User: The target is a bacterial DUF2004 domain-containing protein.

Target sequence: MKKMEHQYFGQLNLAITDDVEVIWEKEIQGIDTCLWLAKNVEPSTGILDLYAQFLENIDEKIKEARKELIAYLKDDSYYIDFHIEECELEDLPSDITEFVSKMTVTNVSLWIDSEKPHITMDFMIAPDESDEILCVKFGEDAKIIAIDWES

Starting minibinder: RRELNRARQLFRYLRRTRPNLPGLRLDQFEVRVIRYRARDGSDRYMFIFTNRETGREYIVYVR

Predicted structure:
């Protein structure tokens, strides 16, 4: 059973007995941010440093994510159409750039559960009225690898 | 509340670790959470994801 000290995350308890555990959690700029560890996985200093750097640059990462969301919605606008037409939510812009600017980041989760880093950043247009998420996924070197509509 | 966000993350974990889950959506599952008080006084949770169509269950334990 062991603990680890990290410059950014502080003391982390690595002696988990359940399948997974949130070993660090903080609200950053109103965003619920969680570091997840799976049982029988040893976090490297390298993955923790990568995740710390991601969080230290969170504003830039959000800007990168919004750019990719704009491209995603230009290719397939159904997330917008769904909320305006089917959910009949008021005061939603139909302009893609404006729509993405109004989306809220509700969660960032950083995972240590296998071989490769993976980070999810959840964007929602109306978190009080809709459970629908555009999830931006970051992979190796904290680069965006996918956007998936989830819920 | 926070349970919904936990369910989302745990379902993403199951999709990555179980061979028969890729491509499935969380809304195809009934989610049940059972809270336990461990002997050391800490709260522990069992998340049960039941496929609405097949009845198959997937369980994740989390602290």
């Amino acid at each position: 059973m062991k603990k680890m000290e990290h410059q950014y995350f502080g003391q982390l308890n690595l002696a988990i007995t359940d399948d997974v555990e949130v070993i660090w959690e903080k609200e950053i700029q109103g965003i619920d941010t969680c570091l997840w560890l799976a049982k029988n996985v040893e976090p490297s200093t390298g993955i923790l440093d990568l995740y710390a750097q991601f969080l230290e640059n969170i504003d830039e990462k959000i800007k990168e994510a919004r750019k990719e969301l704009i491209a995603y919605l230009k290719d397939d606008s159904y997330y917008i159409d769904f909320h305006i037409e089917e959910c009949e939510l008021e005061d939603l812009p139909s302009d893609i750039t404006e729509f993405v600017s109004k989306m809220t980041v509700t969660n960032v989760s950083l995972w240590i559960d296998s071989e490769k880093p993976h980070i999810t950043m959840d964007f929602m247009i109306a978190p009080d009225e809709s459970d629908e998420i555009l999830c931006v996924k970051f992979g190796e070197d904290a680069k965006i690898i996918a956007i998936d509509w989830e819920s | 509340r926070r349970e919904l966000n936990r369910a989302r993350q745990l379902f993403r974990y199951l999709r990555r670790t179980r061979p028969n889950l890729p491509g499935l959506r969380l809304d195809q599952f009934e989610v049940r959470v059972i809270r336990y008080r461990a002997r050391d006084g800490s709260d522990r949770y069992m998340f049960i994801f039941t496929n609405r169509e097949t009845g198959r269950e997937y369980i994740v334990y989390v602290r």

Model: All structures here are computed, and calculation, not measurement, decides whether a change strengthens, weakens or maintains binding.

User: What happens with Leu4 to His and Val60 to Lys in the binder? Leu4 grazes target Asp131, and Val60 grazes Asp19 and Val20.

Model: The variant underperforms in silico, so the start remains the working design. His4 stays peripheral and Lys60 forms salt bridges with target Asp18 and Asp19, but binder Arg2 loses Asp32 and Asn5 loses Asn107. Those losses may outweigh the new charge pairing.

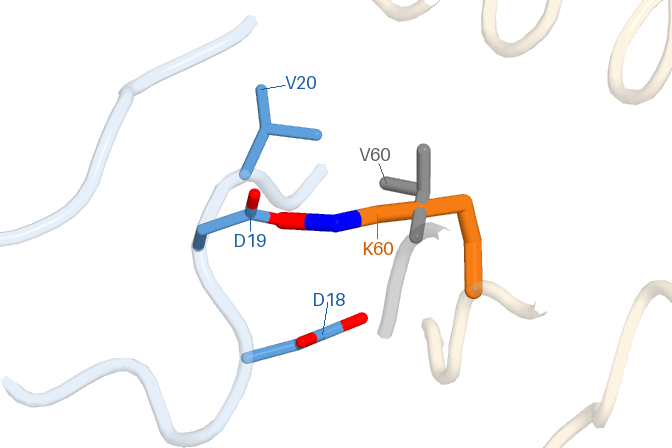
Val60 to Lys near target Asp18, Asp19 and Val20, with the old side chain gray, the new one orange and target residues blue. In every panel, a dashed line is a polar contact in that particular model; the text goes by what most predictions agree on, which may be fewer bonds.

User: What about Arg6 to Leu with Arg25 to Asn? Helical Arg6 pairs with target Glu25 and lies against Trp36, while loop residue Arg25 bonds to Glu132 and the Trp149 backbone.

Model: Predicted binding is about unchanged, and neither substitution is kept. Leu6 still meets target Trp36, and Asn25 has no lasting partner, suggesting that both salt bridges are dispensable.

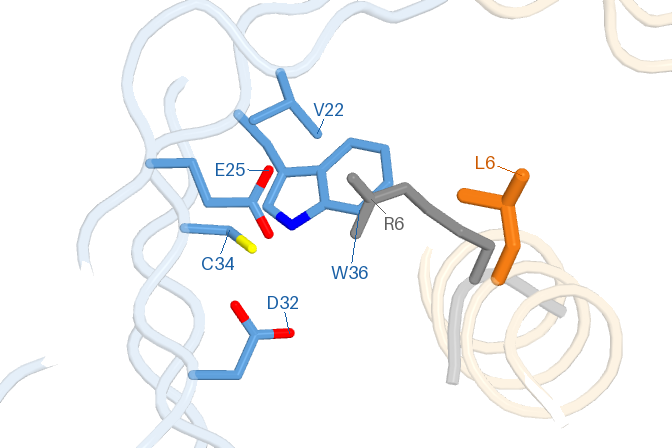
Arg6 to Leu near target Val22, Glu25 and Trp36.

User: And Tyr13 to Asn with Ile59 to Thr? Helical Tyr13 rests on target Val20, Trp111 and Asp113; strand residue Ile59 only brushes Asp19.

Model: The calculation strongly disfavors this pair and finds no reliable binding pose. Losing an aromatic ring from a largely hydrophobic patch is a plausible cause, though Thr59 could contribute.

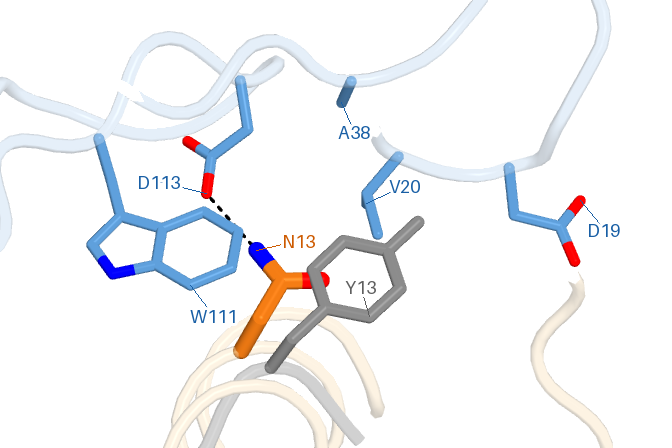
Tyr13 to Asn near target Val20, Trp111 and Asp113.

User: Suppose that same Tyr13 goes to His, alongside Asn5 to Lys. Helical Asn5 hydrogen-bonds to target Asp32 and Asn107.

Model: This is predicted to impair binding greatly. His13 reaches the same target residues as tyrosine, but Lys5 finds no stable partner, and binder Gln9 loses contacts with Ser109 and Trp111. Either the smaller, more polar ring or the disrupted hydrogen bonds could be responsible.

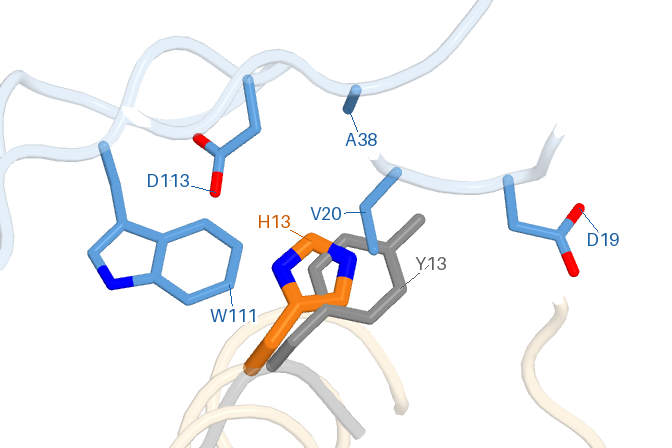
Tyr13 to His near target Val20, Ala38 and Trp111.

User: How do Arg2 to Leu and Arg16 to Lys fare? In the helix, Arg2 pairs with target Glu25 and Asp32, while Arg16 contacts Trp111, Asp113 and His118.

Model: They underperform in silico. Lys16 keeps its bonds to target Asp113 and His118 but sheds the packing, and Leu2 is left without a partner. Leucine cannot complement the acidic patch, which may explain part of the drop.

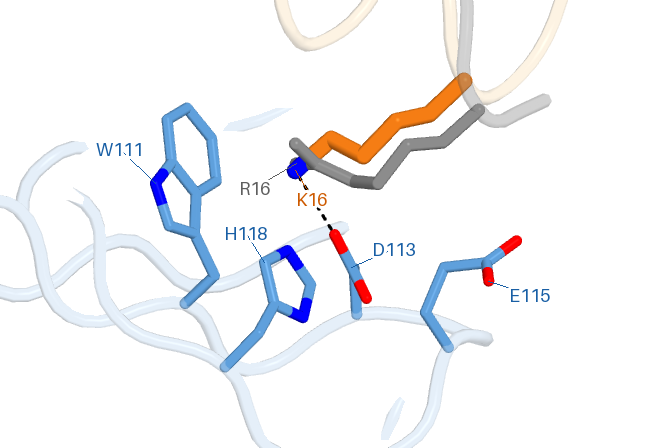
Arg16 to Lys near target Trp111, Asp113 and His118.

User: What of Arg25 to Gln with Val62 to Leu? Arg25 holds target Glu132 and the Trp149 backbone, and strand residue Val62 sits on Val20.

Model: The calculation favors this variant, which becomes the working design. Gln25 hydrogen-bonds to the target backbone at Trp149 and Ser151 and lies against Glu150, while Leu62 covers Glu21 as well as Val20. Backbone bonding and fuller packing may both help.

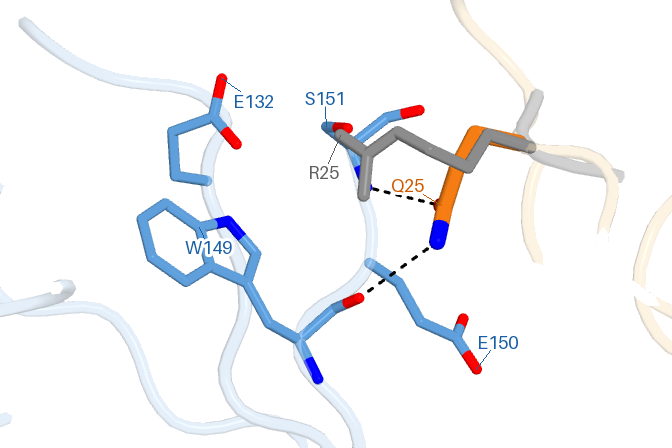
Arg25 to Gln near target Glu132, Trp149, Glu150 and Ser151.

User: From there, what about Tyr61 to Met and Leu62 to Tyr? Tyr61 lies on target Asp18 and Asp19, pairing its backbone with Asp19 and Val20. Leu62 covers Val20 and Glu21.

Model: The calculation rates it about level, so the working design stands. Met61 preserves the packing and backbone bonds, which apparently need no ring. Tyr62 extends to target Val22 and Trp36 without a net benefit.

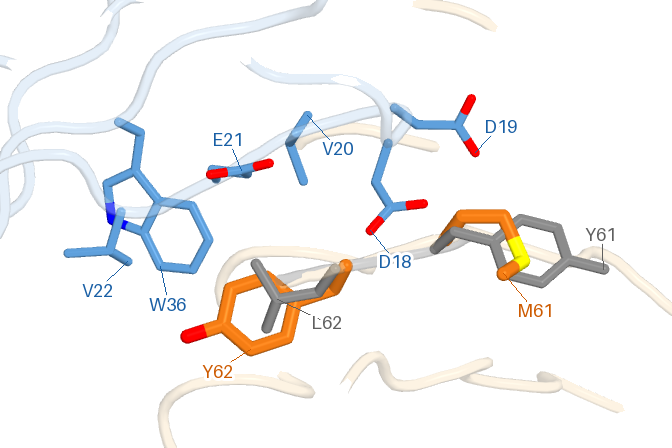
Tyr61 to Met and Leu62 to Tyr near target Asp18, Asp19, Val20 and Trp36.

User: And Arg15 to Asn with Arg63 to Phe? Helical Arg15 pairs with target Glu150 but sits near the positive Lys137. Terminal Arg63 contacts Thr17, Asp18 and Glu21.

Model: The variant underperforms badly in silico, with no trustworthy pose. Removing two positive charges that face acidic residues probably costs more than any relief from repulsion by target Lys137.

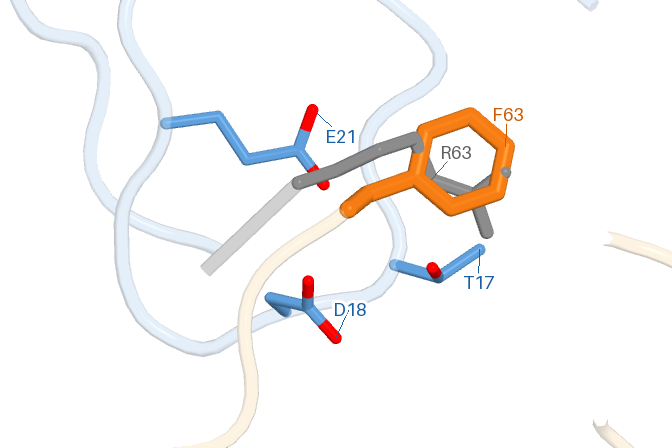
Arg63 to Phe near target Thr17, Asp18 and Glu21.

User: What do Arg1 to Tyr and Asp27 to Pro do? Arg1 pairs with target Asp128, and loop residue Asp27 bonds to Ser151, including backbone to backbone.

Model: They are strongly disfavored by the calculation, and the binder cannot be placed with confidence. Proline has no backbone NH and restricts the loop, which could break the pairing with target Ser151. Tyrosine also forfeits the charge at position 1.

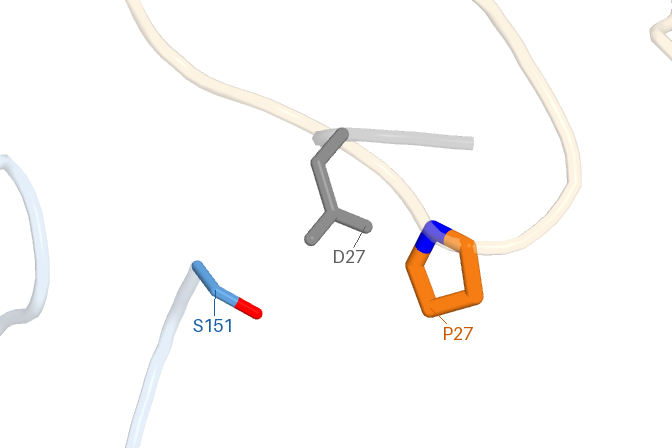
Asp27 to Pro near target Ser151, with the variant overlaid on the earlier design's pose.

User: How about Gln25 to Glu with Leu62 to Phe? Gln25 contacts target Trp149, Glu150 and Ser151, and Leu62 covers Val20 and Glu21.

Model: The pair is predicted to impair binding. Glu25 makes no lasting contact, perhaps repelled by nearby target carboxylates, and binder Asp27 loses its backbone bond to Ser151. Phe62 gains Val22 and Trp36 but leaves Val20, which may also hurt.

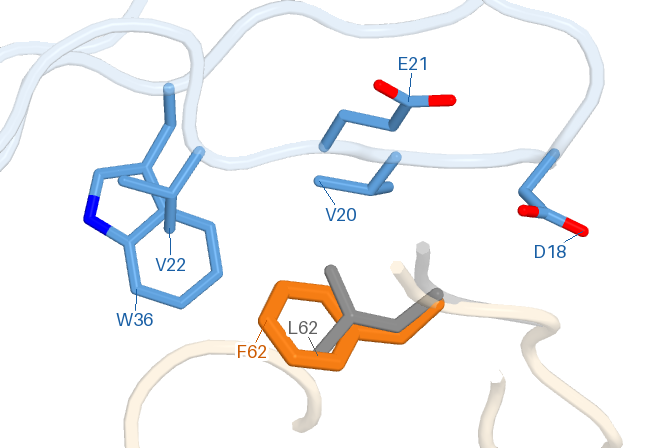
Leu62 to Phe near target Val20, Glu21, Val22 and Trp36.

User: What about Arg8 to Phe with Tyr61 to Phe? Helical Arg8 leans on target Ile133, and Tyr61 runs along Asp18, Asp19 and Val20.

Model: This underperforms by a wide margin in silico. The binder shifts, Phe8 loses target Ile133, and Phe61 retains only Asp18, without the backbone pairing. Since methionine at 61 is tolerated, the missing hydroxyl alone is an unlikely explanation; the ring at 8 may fit poorly.

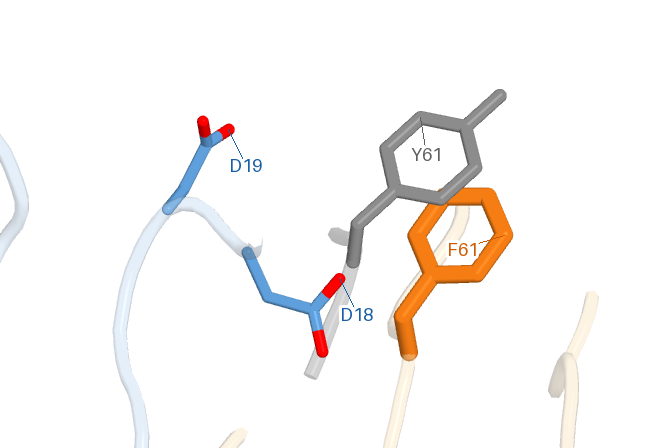
Tyr61 to Phe near target Asp18 and Asp19.

User: And Asp27 to Lys with Val60 to Phe? Asp27 holds target Ser151, while Val60 just skims Asp19 and Val20.

Model: These are predicted to improve binding, and both enter the working design. Lys27 keeps the backbone bond to target Ser151 and adds a salt bridge with Glu132. Phe60 settles on Asp19, and binder Leu62 now reaches Trp36. Better charge matching and added packing are both plausible contributors.

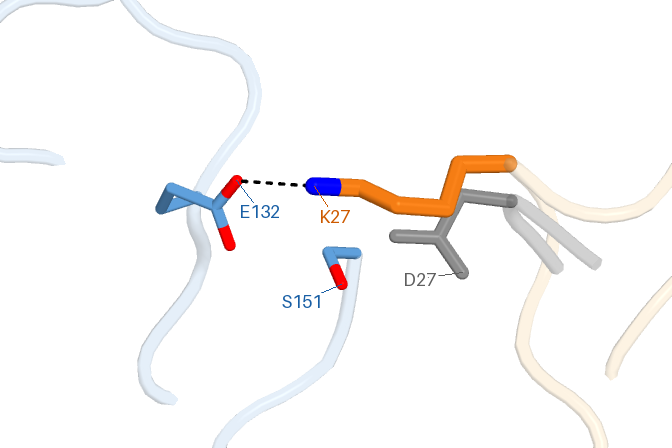
Asp27 to Lys near target Glu132 and Ser151.

User: What happens with Arg2 to Tyr and Arg16 to Thr? Arg2 now pairs with target Glu25, and Arg16 pairs with Asp113 and rests on His118.

Model: The calculation disfavors the variant. Neither new side chain engages the target consistently. Tyrosine lacks the charge that suits Glu25, and threonine is probably too short to reach Asp113.

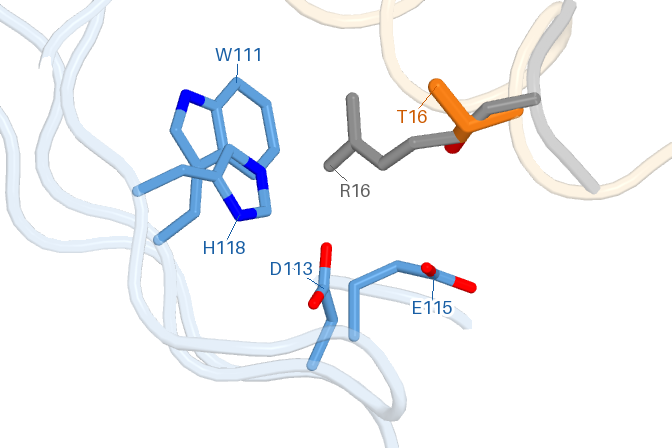
Arg16 to Thr near target Asp113 and His118.

User: What if that Arg16 goes to Gln, together with Arg8 to Met? Arg8 currently pairs with target Asp131 and leans on Ile133.

Model: Binding is predicted to hold roughly steady, and the working design stays. Met8 keeps target Ile133, while Gln16 hydrogen-bonds to Asp113 and touches Glu115. Reach and flexibility seem able to stand in for charge at these positions.

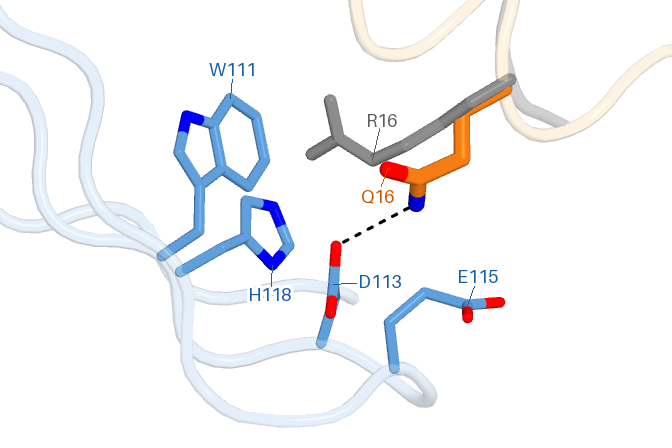
Arg16 to Gln near target Asp113, Glu115 and His118.

User: How about Tyr61 to Trp with Arg63 to Phe? Tyr61 now rests on target Asp18, and Arg63 bonds to Glu21 and the Ala15 backbone.

Model: A large loss of binding is predicted. The pose moves, and neither ring stays in contact with the target. Added bulk and lost charge probably suit this acidic edge poorly.

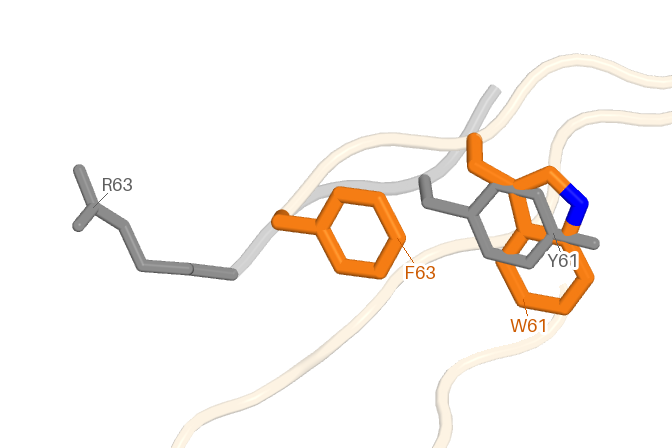
Tyr61 to Trp and Arg63 to Phe, with the old binder overlaid on the new pose and no target residue near enough to draw.

User: And Gln9 to Tyr with Leu62 to Phe? Helical Gln9 lies on target Trp36 and hydrogen-bonds to Ser109, Trp111 and Thr120. Leu62 covers Val20 and Trp36.

Model: The calculation heavily disfavors it. Tyr9 keeps target Trp36 and bonds to Asn107 but abandons glutamine's hydrogen-bond network, and binder Asn5 loses Asp32 and Asn107. Phe62 again trades Val20 for Val22. The broken polar network is a likely cause, though the two effects cannot be separated.

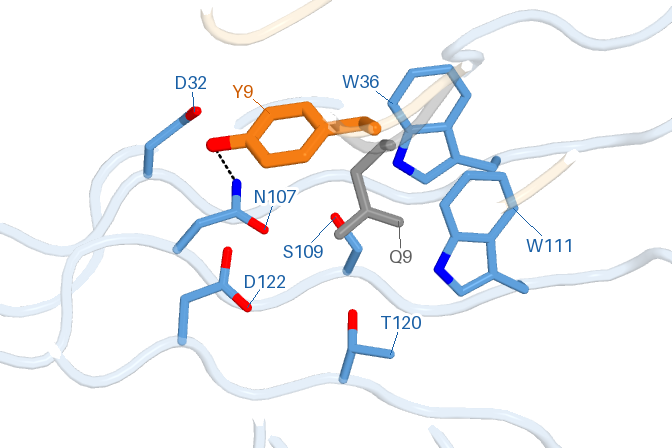
Gln9 to Tyr near target Trp36, Asn107, Ser109, Trp111 and Thr120.

User: Which design is best overall, and what does this target want?

Model: The best carries Arg25 to Gln, Asp27 to Lys, Val60 to Phe and Val62 to Leu. It far outperforms the start in silico, with a confidently predicted interface.

Final sequence: RRELNRARQLFRYLRRTRPNLPGLQLKQFEVRVIRYRARDGSDRYMFIFTNRETGREYIFYLR

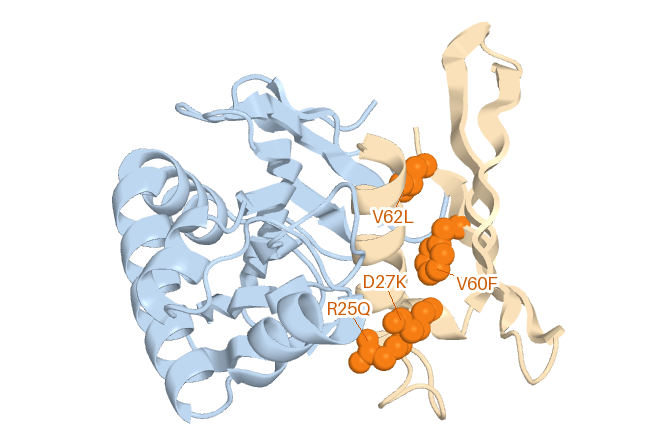
The final complex, with the target pale blue, the binder pale orange and side chains that differ from the start as orange spheres.

Because substitutions come in pairs, each position's role is an inference. In the binder's helix, the predictions favor the amides Asn5 and Gln9 for hydrogen bonding across the target's strands, and Tyr13 against Val20 and Trp111. They favor arginines at 2, 12 and 15 facing target Glu25, Asp122 and Glu150, although position 12 is never varied. Positions 6 and 8 accept leucine and methionine respectively, and 16 accepts glutamine.

In the binder's loop, the predictions favor Gln25 and Lys27, which engage the target's C-terminus and Glu132. At the binder's own C-terminal end, they favor Phe60 on target Asp19, tyrosine or methionine at 61, leucine at 62 over Val20 and Trp36, and Arg63 beside Glu21.

They weigh against variants with smaller polar residues at 13, an acid at 25, proline at 27, lysine at 5 or 60, aromatic rings at 1, 2, 8, 9 or 63, or phenylalanine at 61 or 62. Extra salt bridges or broader packing alone do not ensure better predicted binding.